Researcher: The target is a cytoplasmic protein from Clostridium, possibly one domain of it. Its site combines helices and loops, and the binder is a 65-residue minibinder.

Target sequence: MRTIQEASKHSIYNKKKVEKSSICGCYHCLNIFKPEEINSWMDEGRTAKCPKCDMDSVLGDISGYEINSQTLQVLNEYWFEIE

Starting binder: SNNNYGYVKPETVEEIIEEYRELKRVYGVESKEVEKLIKELEKEPTMSTFLKVLNLIDEIEEAVQ

Predicted structure:
């Protein structure tokens, strides 16, 4: 649980990391996209928002985590309610 | 079904609040900013607010090592 929390710390104040990433993913809506697709920001431009769902749950691959469906689903299930 | 769209699970919110309470008990630290954010978290447990609390808690833990 704390390891998952550590991963998600890379989803706020992540402008520099996202700019250096090759691929990004959103663990709220599970979409995978290139950093160039990001079109809005929060925290005075320091935090990326997902281009699909507008959530601040964007993780770039420079953070050391694989950006794939399995990783995003694990983060999604940890953070958000699932029926 | 998305009962709390974009909200952090209640049990996860409870865990971070208890982590802060333990820091107060063990190290005698207090942070008005963390306490303000915990109040926001109790009202509206957004991911943004949760991660801000988590980052501040980790700064406190680093400072007391």
């Amino acid at each position: 649980m704390r390891t998952i929390q550590e991963a998600s710390k890379h989803s706020i104040y992540n402008k520099k990391k996202v700019e250096k990433s090759s691929i990004c993913g959103c663990y709220h809506c599970l979409n995978i996209f290139k950093p160039e697709e990001i079109n809005s920001w929060m925290d005075e431009g320091r935090t990326a928002k997902c281009p699909k769902c507008d959530m601040d749950s964007v993780l770039g691959d420079i953070s050391g985590y694989e950006i794939n469906s399995q990783t995003l689903q694990v983060l999604n299930e940890y953070w958000f309610e699932i029926e | 079904s998305n009962n709390n769209y974009g909200y952090v699970k209640p049990e996860t919110v409870e865990e971070i609040i208890e982590e802060y309470r333990e820091l107060k008990r063990v190290y005698g630290v207090e942070s008005k900013e963390v306490e303000k954010l915990i109040k926001e978290l109790e009202k509206e447990p957004t991911m943004s607010t949760f991660l801000k609390v988590l980052n501040l808690i980790d700064e406190i833990e680093e400072a007391v090592q």

Modeller: All structures and outcomes here are computed, not measured. Each step is compared with the running best, and only improvements carry forward.

Researcher: Binder loop residue K9 hydrogen-bonds to the backbones of target E77 and W79 and lies against W79, F80 and E81. Say whether K9A raises predicted binding.

Modeller: It doesn't; it lowers it. No reliable pose emerges. Alanine probably lacks the reach to replace lysine's side-chain contacts.

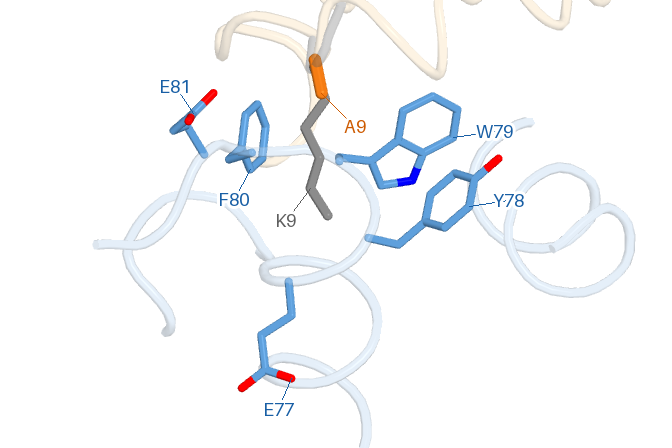
K9A overlaid on the earlier pose near target E77 through E81, with the old side chain gray, the new orange and target residues blue. Only one of the repeated predictions is pictured each time, with dashes for its possible hydrogen bonds; the discussion ignores those that don't recur across predictions.

Researcher: K52, in the binder's third helix, forms a salt bridge with target D43. Is predicted binding better after K52G, or not?

Modeller: It's worse, and the binder's placement is uncertain. Glycine cannot make that bridge and may also loosen the helix.

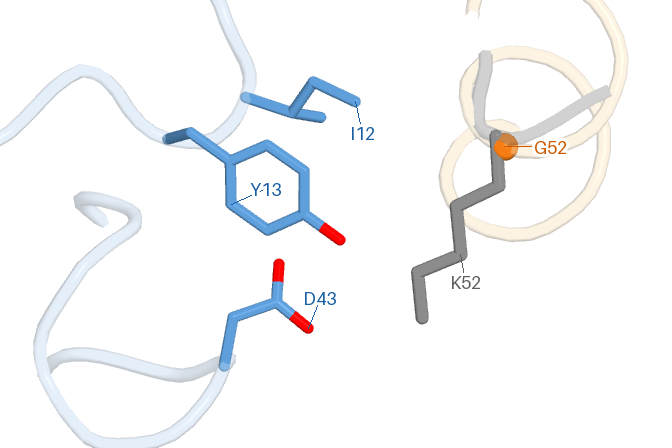
K52G overlaid on the earlier pose, beside target I12, Y13 and D43.

Researcher: Back to binder K9, along target W79 to E81. What does K9F do to predicted affinity?

Modeller: Lowers it, leaving no dependable pose. Phenylalanine offers bulk, but its ring cannot donate a hydrogen bond, which may matter here.

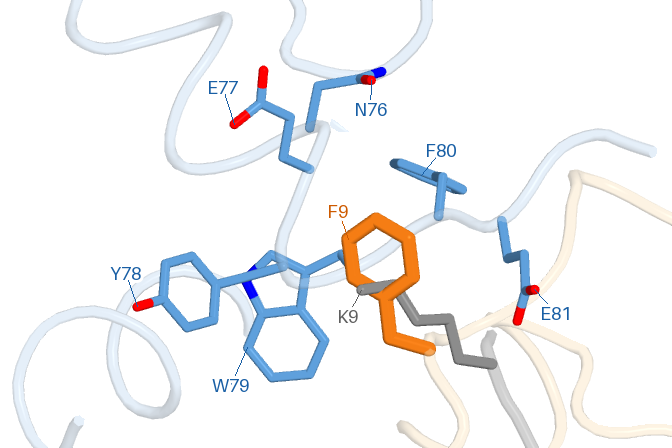
K9F beside target N76 through E81.

Researcher: Binder S48, in the third helix, just brushes target M42 and D56. Say whether S48N raises modelled binding.

Modeller: It lowers it. The pose is uncertain, and such light contacts explain little; perhaps asparagine is too large.

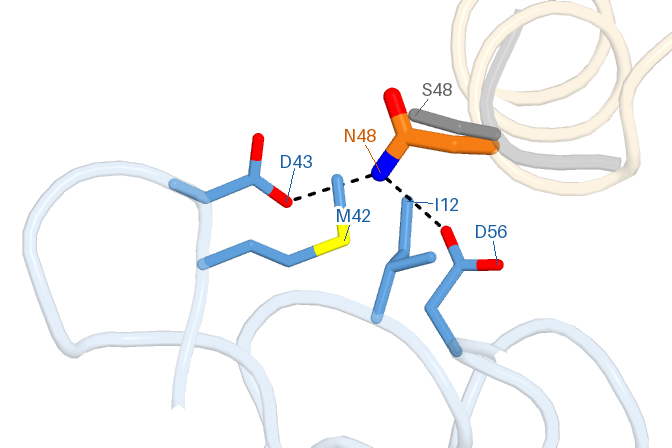
S48N with target I12, M42, D43 and D56.

Researcher: Binder K9 still bonds to target E77's backbone. Is predicted binding better after K9Y, or not?

Modeller: Worse, with no convincing placement. Alanine, phenylalanine and tyrosine all fall short, suggesting that lysine's flexible stem and charged tip suit this spot.

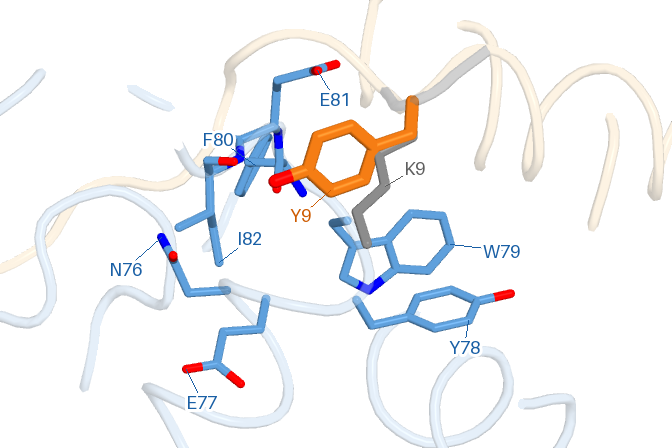
K9Y overlaid on the earlier pose, near target N76 through I82.

Researcher: Binder loop residue G6 grazes target H28, M55 and F80. What does G6L do to expected affinity?

Modeller: Lowers it, and the pose is unresolved. A branched, nonpolar side chain may fit poorly here.

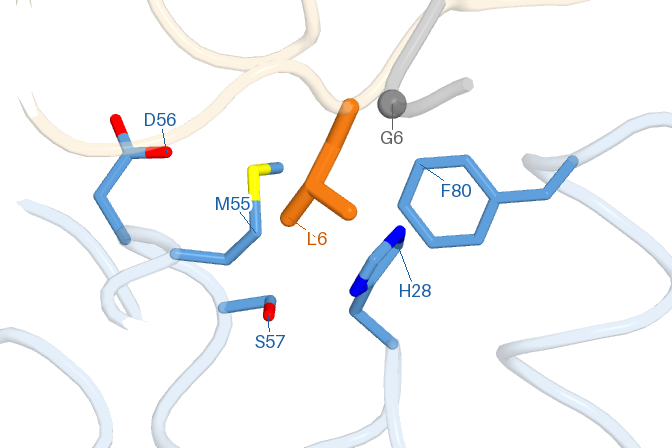
G6L overlaid on the earlier pose, near target H28, M55 and F80.

Researcher: In the same binder loop, V8 rests on target W79. Say whether V8M raises predicted binding.

Modeller: It does, so V8M joins the running best. Methionine reaches both W79 and F80, plausibly because it is longer and more flexible. Binder Y5 also gains contact with target C53, while binder Y7 and M47 gain backbone hydrogen bonds to target E81 and D56, respectively.

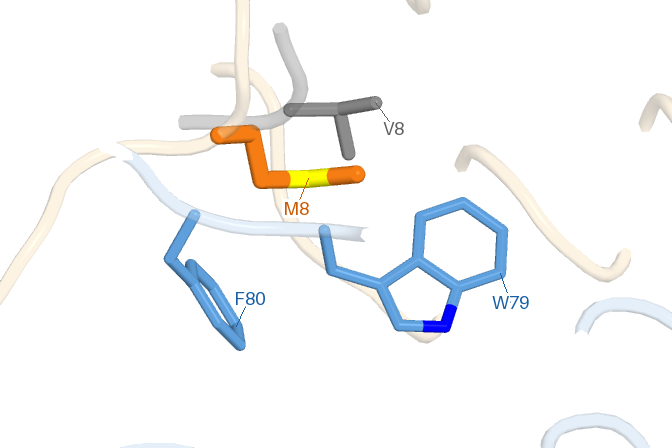
V8M with target W79 and F80.

Researcher: E11, in the binder's first helix, sits near the similarly negative target E81. Is modelled binding better after E11N, or not?

Modeller: It's far worse, with no trustworthy pose. Removing a repulsion would ordinarily help, so the contacts don't explain this.

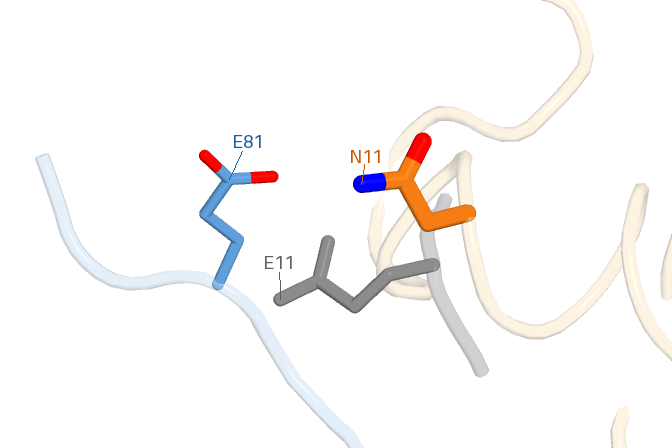
E11N beside target E81.

Researcher: Binder G6 now hydrogen-bonds through its backbone to target H28. What does G6H do to predicted affinity?

Modeller: Nothing meaningful, so glycine stays. Histidine keeps that bond, adds others to target H28 and N76, and touches F80 and I82. However, binder Y5 loses target C53 and binder M47 loses its bond to D56, possibly cancelling the gains.

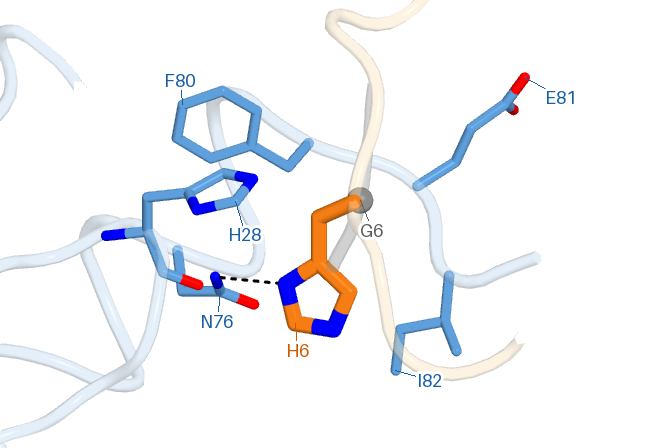
G6H among target H28, N76, F80 and I82.

Researcher: Binder T12, in the first helix, leans on target W79. Say whether T12V raises computed binding.

Modeller: It does, and it is kept. Valine contacts both Y78 and W79, although binder K9 loses a hydrogen bond to target Y78's backbone. Swapping a hydroxyl for a methyl probably suits these aromatic neighbours.

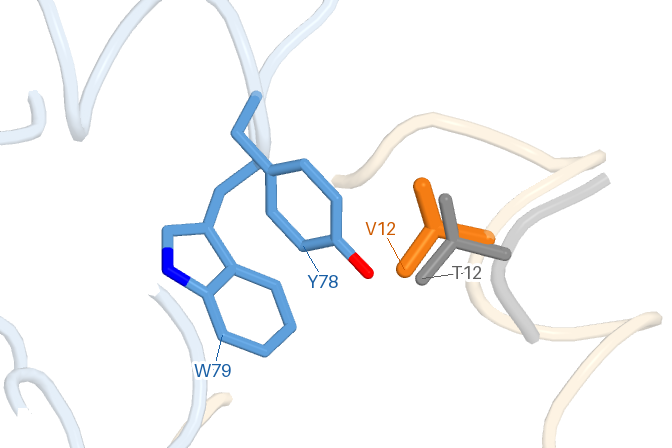
T12V with target Y78 and W79.

Researcher: Binder L51, in the third helix, nestles against target S8, K9 and I12. Is predicted binding better after L51S, or not?

Modeller: Much worse. Serine still touches S8 and I12 and hydrogen-bonds to the target backbone at S8 and K9, while binder M47 gains contact with S8. Those additions apparently cannot replace leucine's nonpolar bulk.

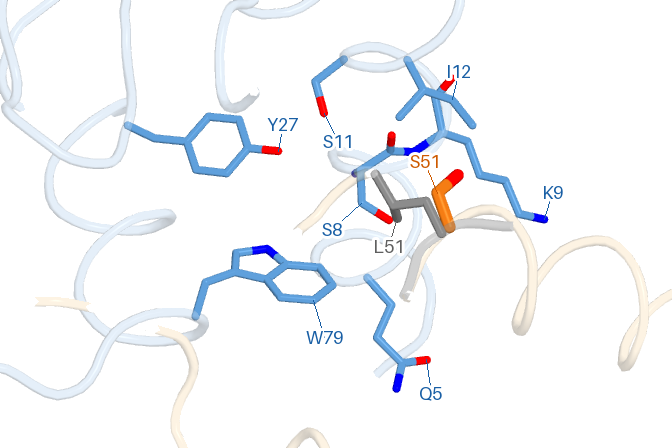
L51S near target S8, K9 and I12.

Researcher: Binder M47, in that helix too, sits against target Y27, D56, W79 and F80. What does M47R do to modelled affinity?

Modeller: Lowers it sharply. Arginine keeps those neighbours, adding hydrogen bonds to Y27 and D56 and a salt bridge with D56. Binder F50 gains target Q5, but the binder loop suffers: Y7 loses its backbone bond to target E81, M8 its contact with F80, and K9 its packing against W79. A long, charged group in this largely aromatic patch may displace the loop.

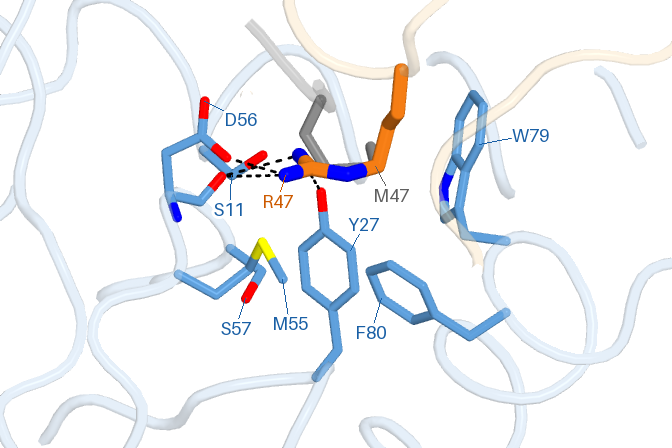
M47R among target Y27, D56, W79 and F80.

Researcher: Binder N55, further along the helix, touches target K9. Say whether N55E raises predicted binding.

Modeller: It doesn't; it lowers it. Glutamate finds no lasting target contact despite the nearby lysine, perhaps because the geometry doesn't allow a salt bridge.

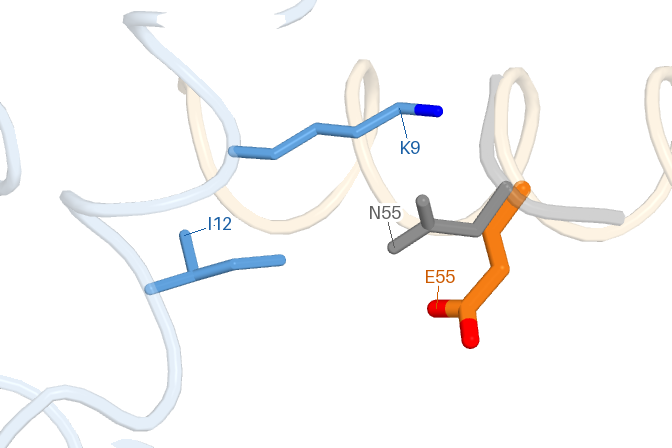
N55E near target K9 and I12.

Researcher: Binder loop residue Y5 now has no consistent target contact. Is expected binding better after Y5K, or not?

Modeller: Better, yes, and it carries forward. Lysine only skims target H28 and E83, and binder E19 loses its salt bridge with target R2. The contacts don't account for the gain, though attraction to the target's acidic tail might.

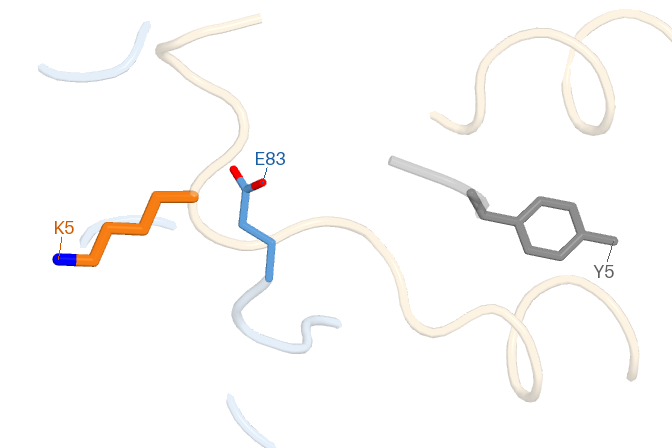
Y5K near target E83, with the old binder overlaid on the new pose.

Researcher: Binder loop residue Y7 pairs backbones with target E81, makes another hydrogen bond to it, and lies against E81 and E83. What does Y7R do to predicted affinity?

Modeller: Raises it, giving a new running best. Arginine keeps the backbone pairing and packing with E81 and adds a salt bridge to it. Complementary charge is the likely benefit.

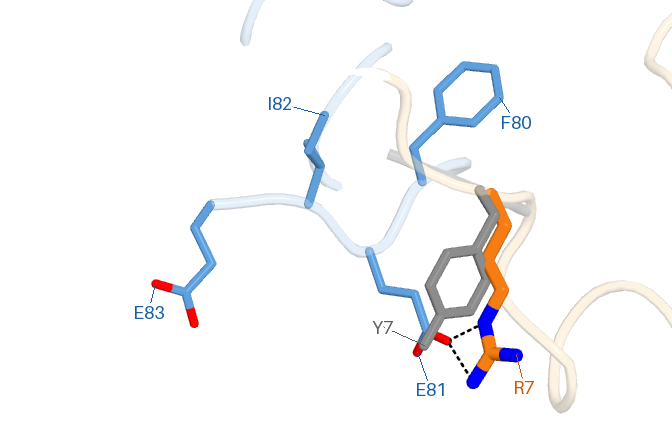
Y7R beside target F80 through E83.

Researcher: Binder L51 still meets target S8, K9 and I12. Say whether L51A raises modelled binding.

Modeller: It lowers it, so leucine stays. Alanine retains target S8 and I12 but misses K9. Binder M47 gains target S57, while binder M8 and S48 lose target F80 and M42, respectively. Like serine, alanine is probably too small.

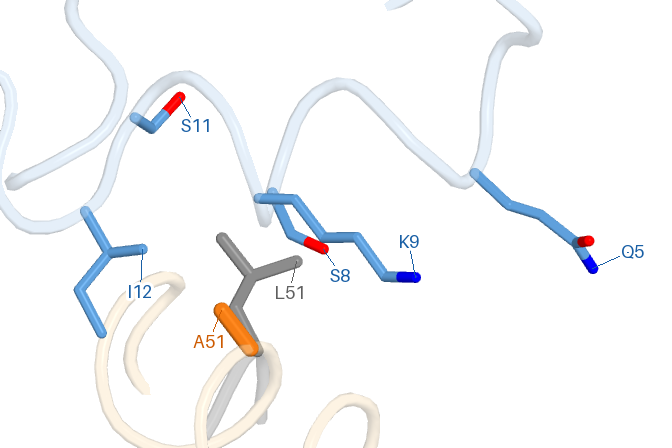
L51A near target S8, K9 and I12.

Researcher: Which design comes out best overall?

Modeller: The one carrying Y5K/Y7R/V8M/T12V. It is predicted to bind far better than the start, with a confidently modelled interface.

Final binder: SNNNKGRMKPEVVEEIIEEYRELKRVYGVESKEVEKLIKELEKEPTMSTFLKVLNLIDEIEEAVQ

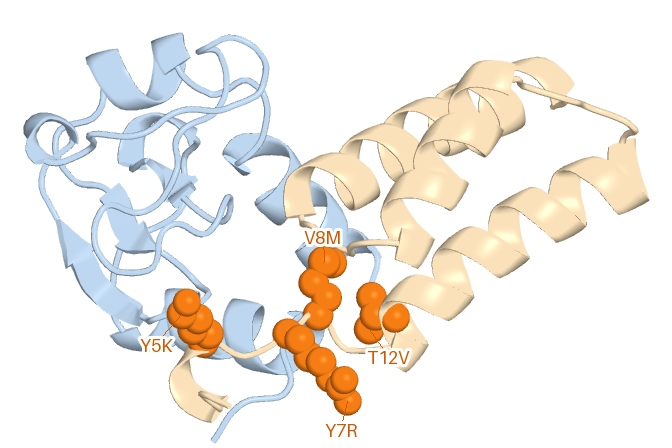
The final complex, with the target pale blue, the binder pale orange and the Y5K/Y7R/V8M/T12V side chains as orange spheres.

Researcher: What does this target want from a binder?

Modeller: The predictions favor nonpolar side chains around target Y78, W79 and F80, supplied by binder M8, V12, M47 and F50, plus leucine's bulk at binder position 51. Along the target's acidic tail, they favor a positive binder loop, with R7 and K9 pairing backbones with the target and K5 nearby.

They also favor keeping binder K52 opposite target D43, along with binder E11, S48 and N55. Binder D58 and E61 form salt bridges with target R2, and binder L54 rests on target Q5 and K9, though no step tests those positions.

In the binder, the predictions argue against shrinking L51, putting arginine at 47 or leucine at 6, and trading K9 for alanine or an aromatic ring. Extra polar bonds appear to be poor compensation when they cost nonpolar packing.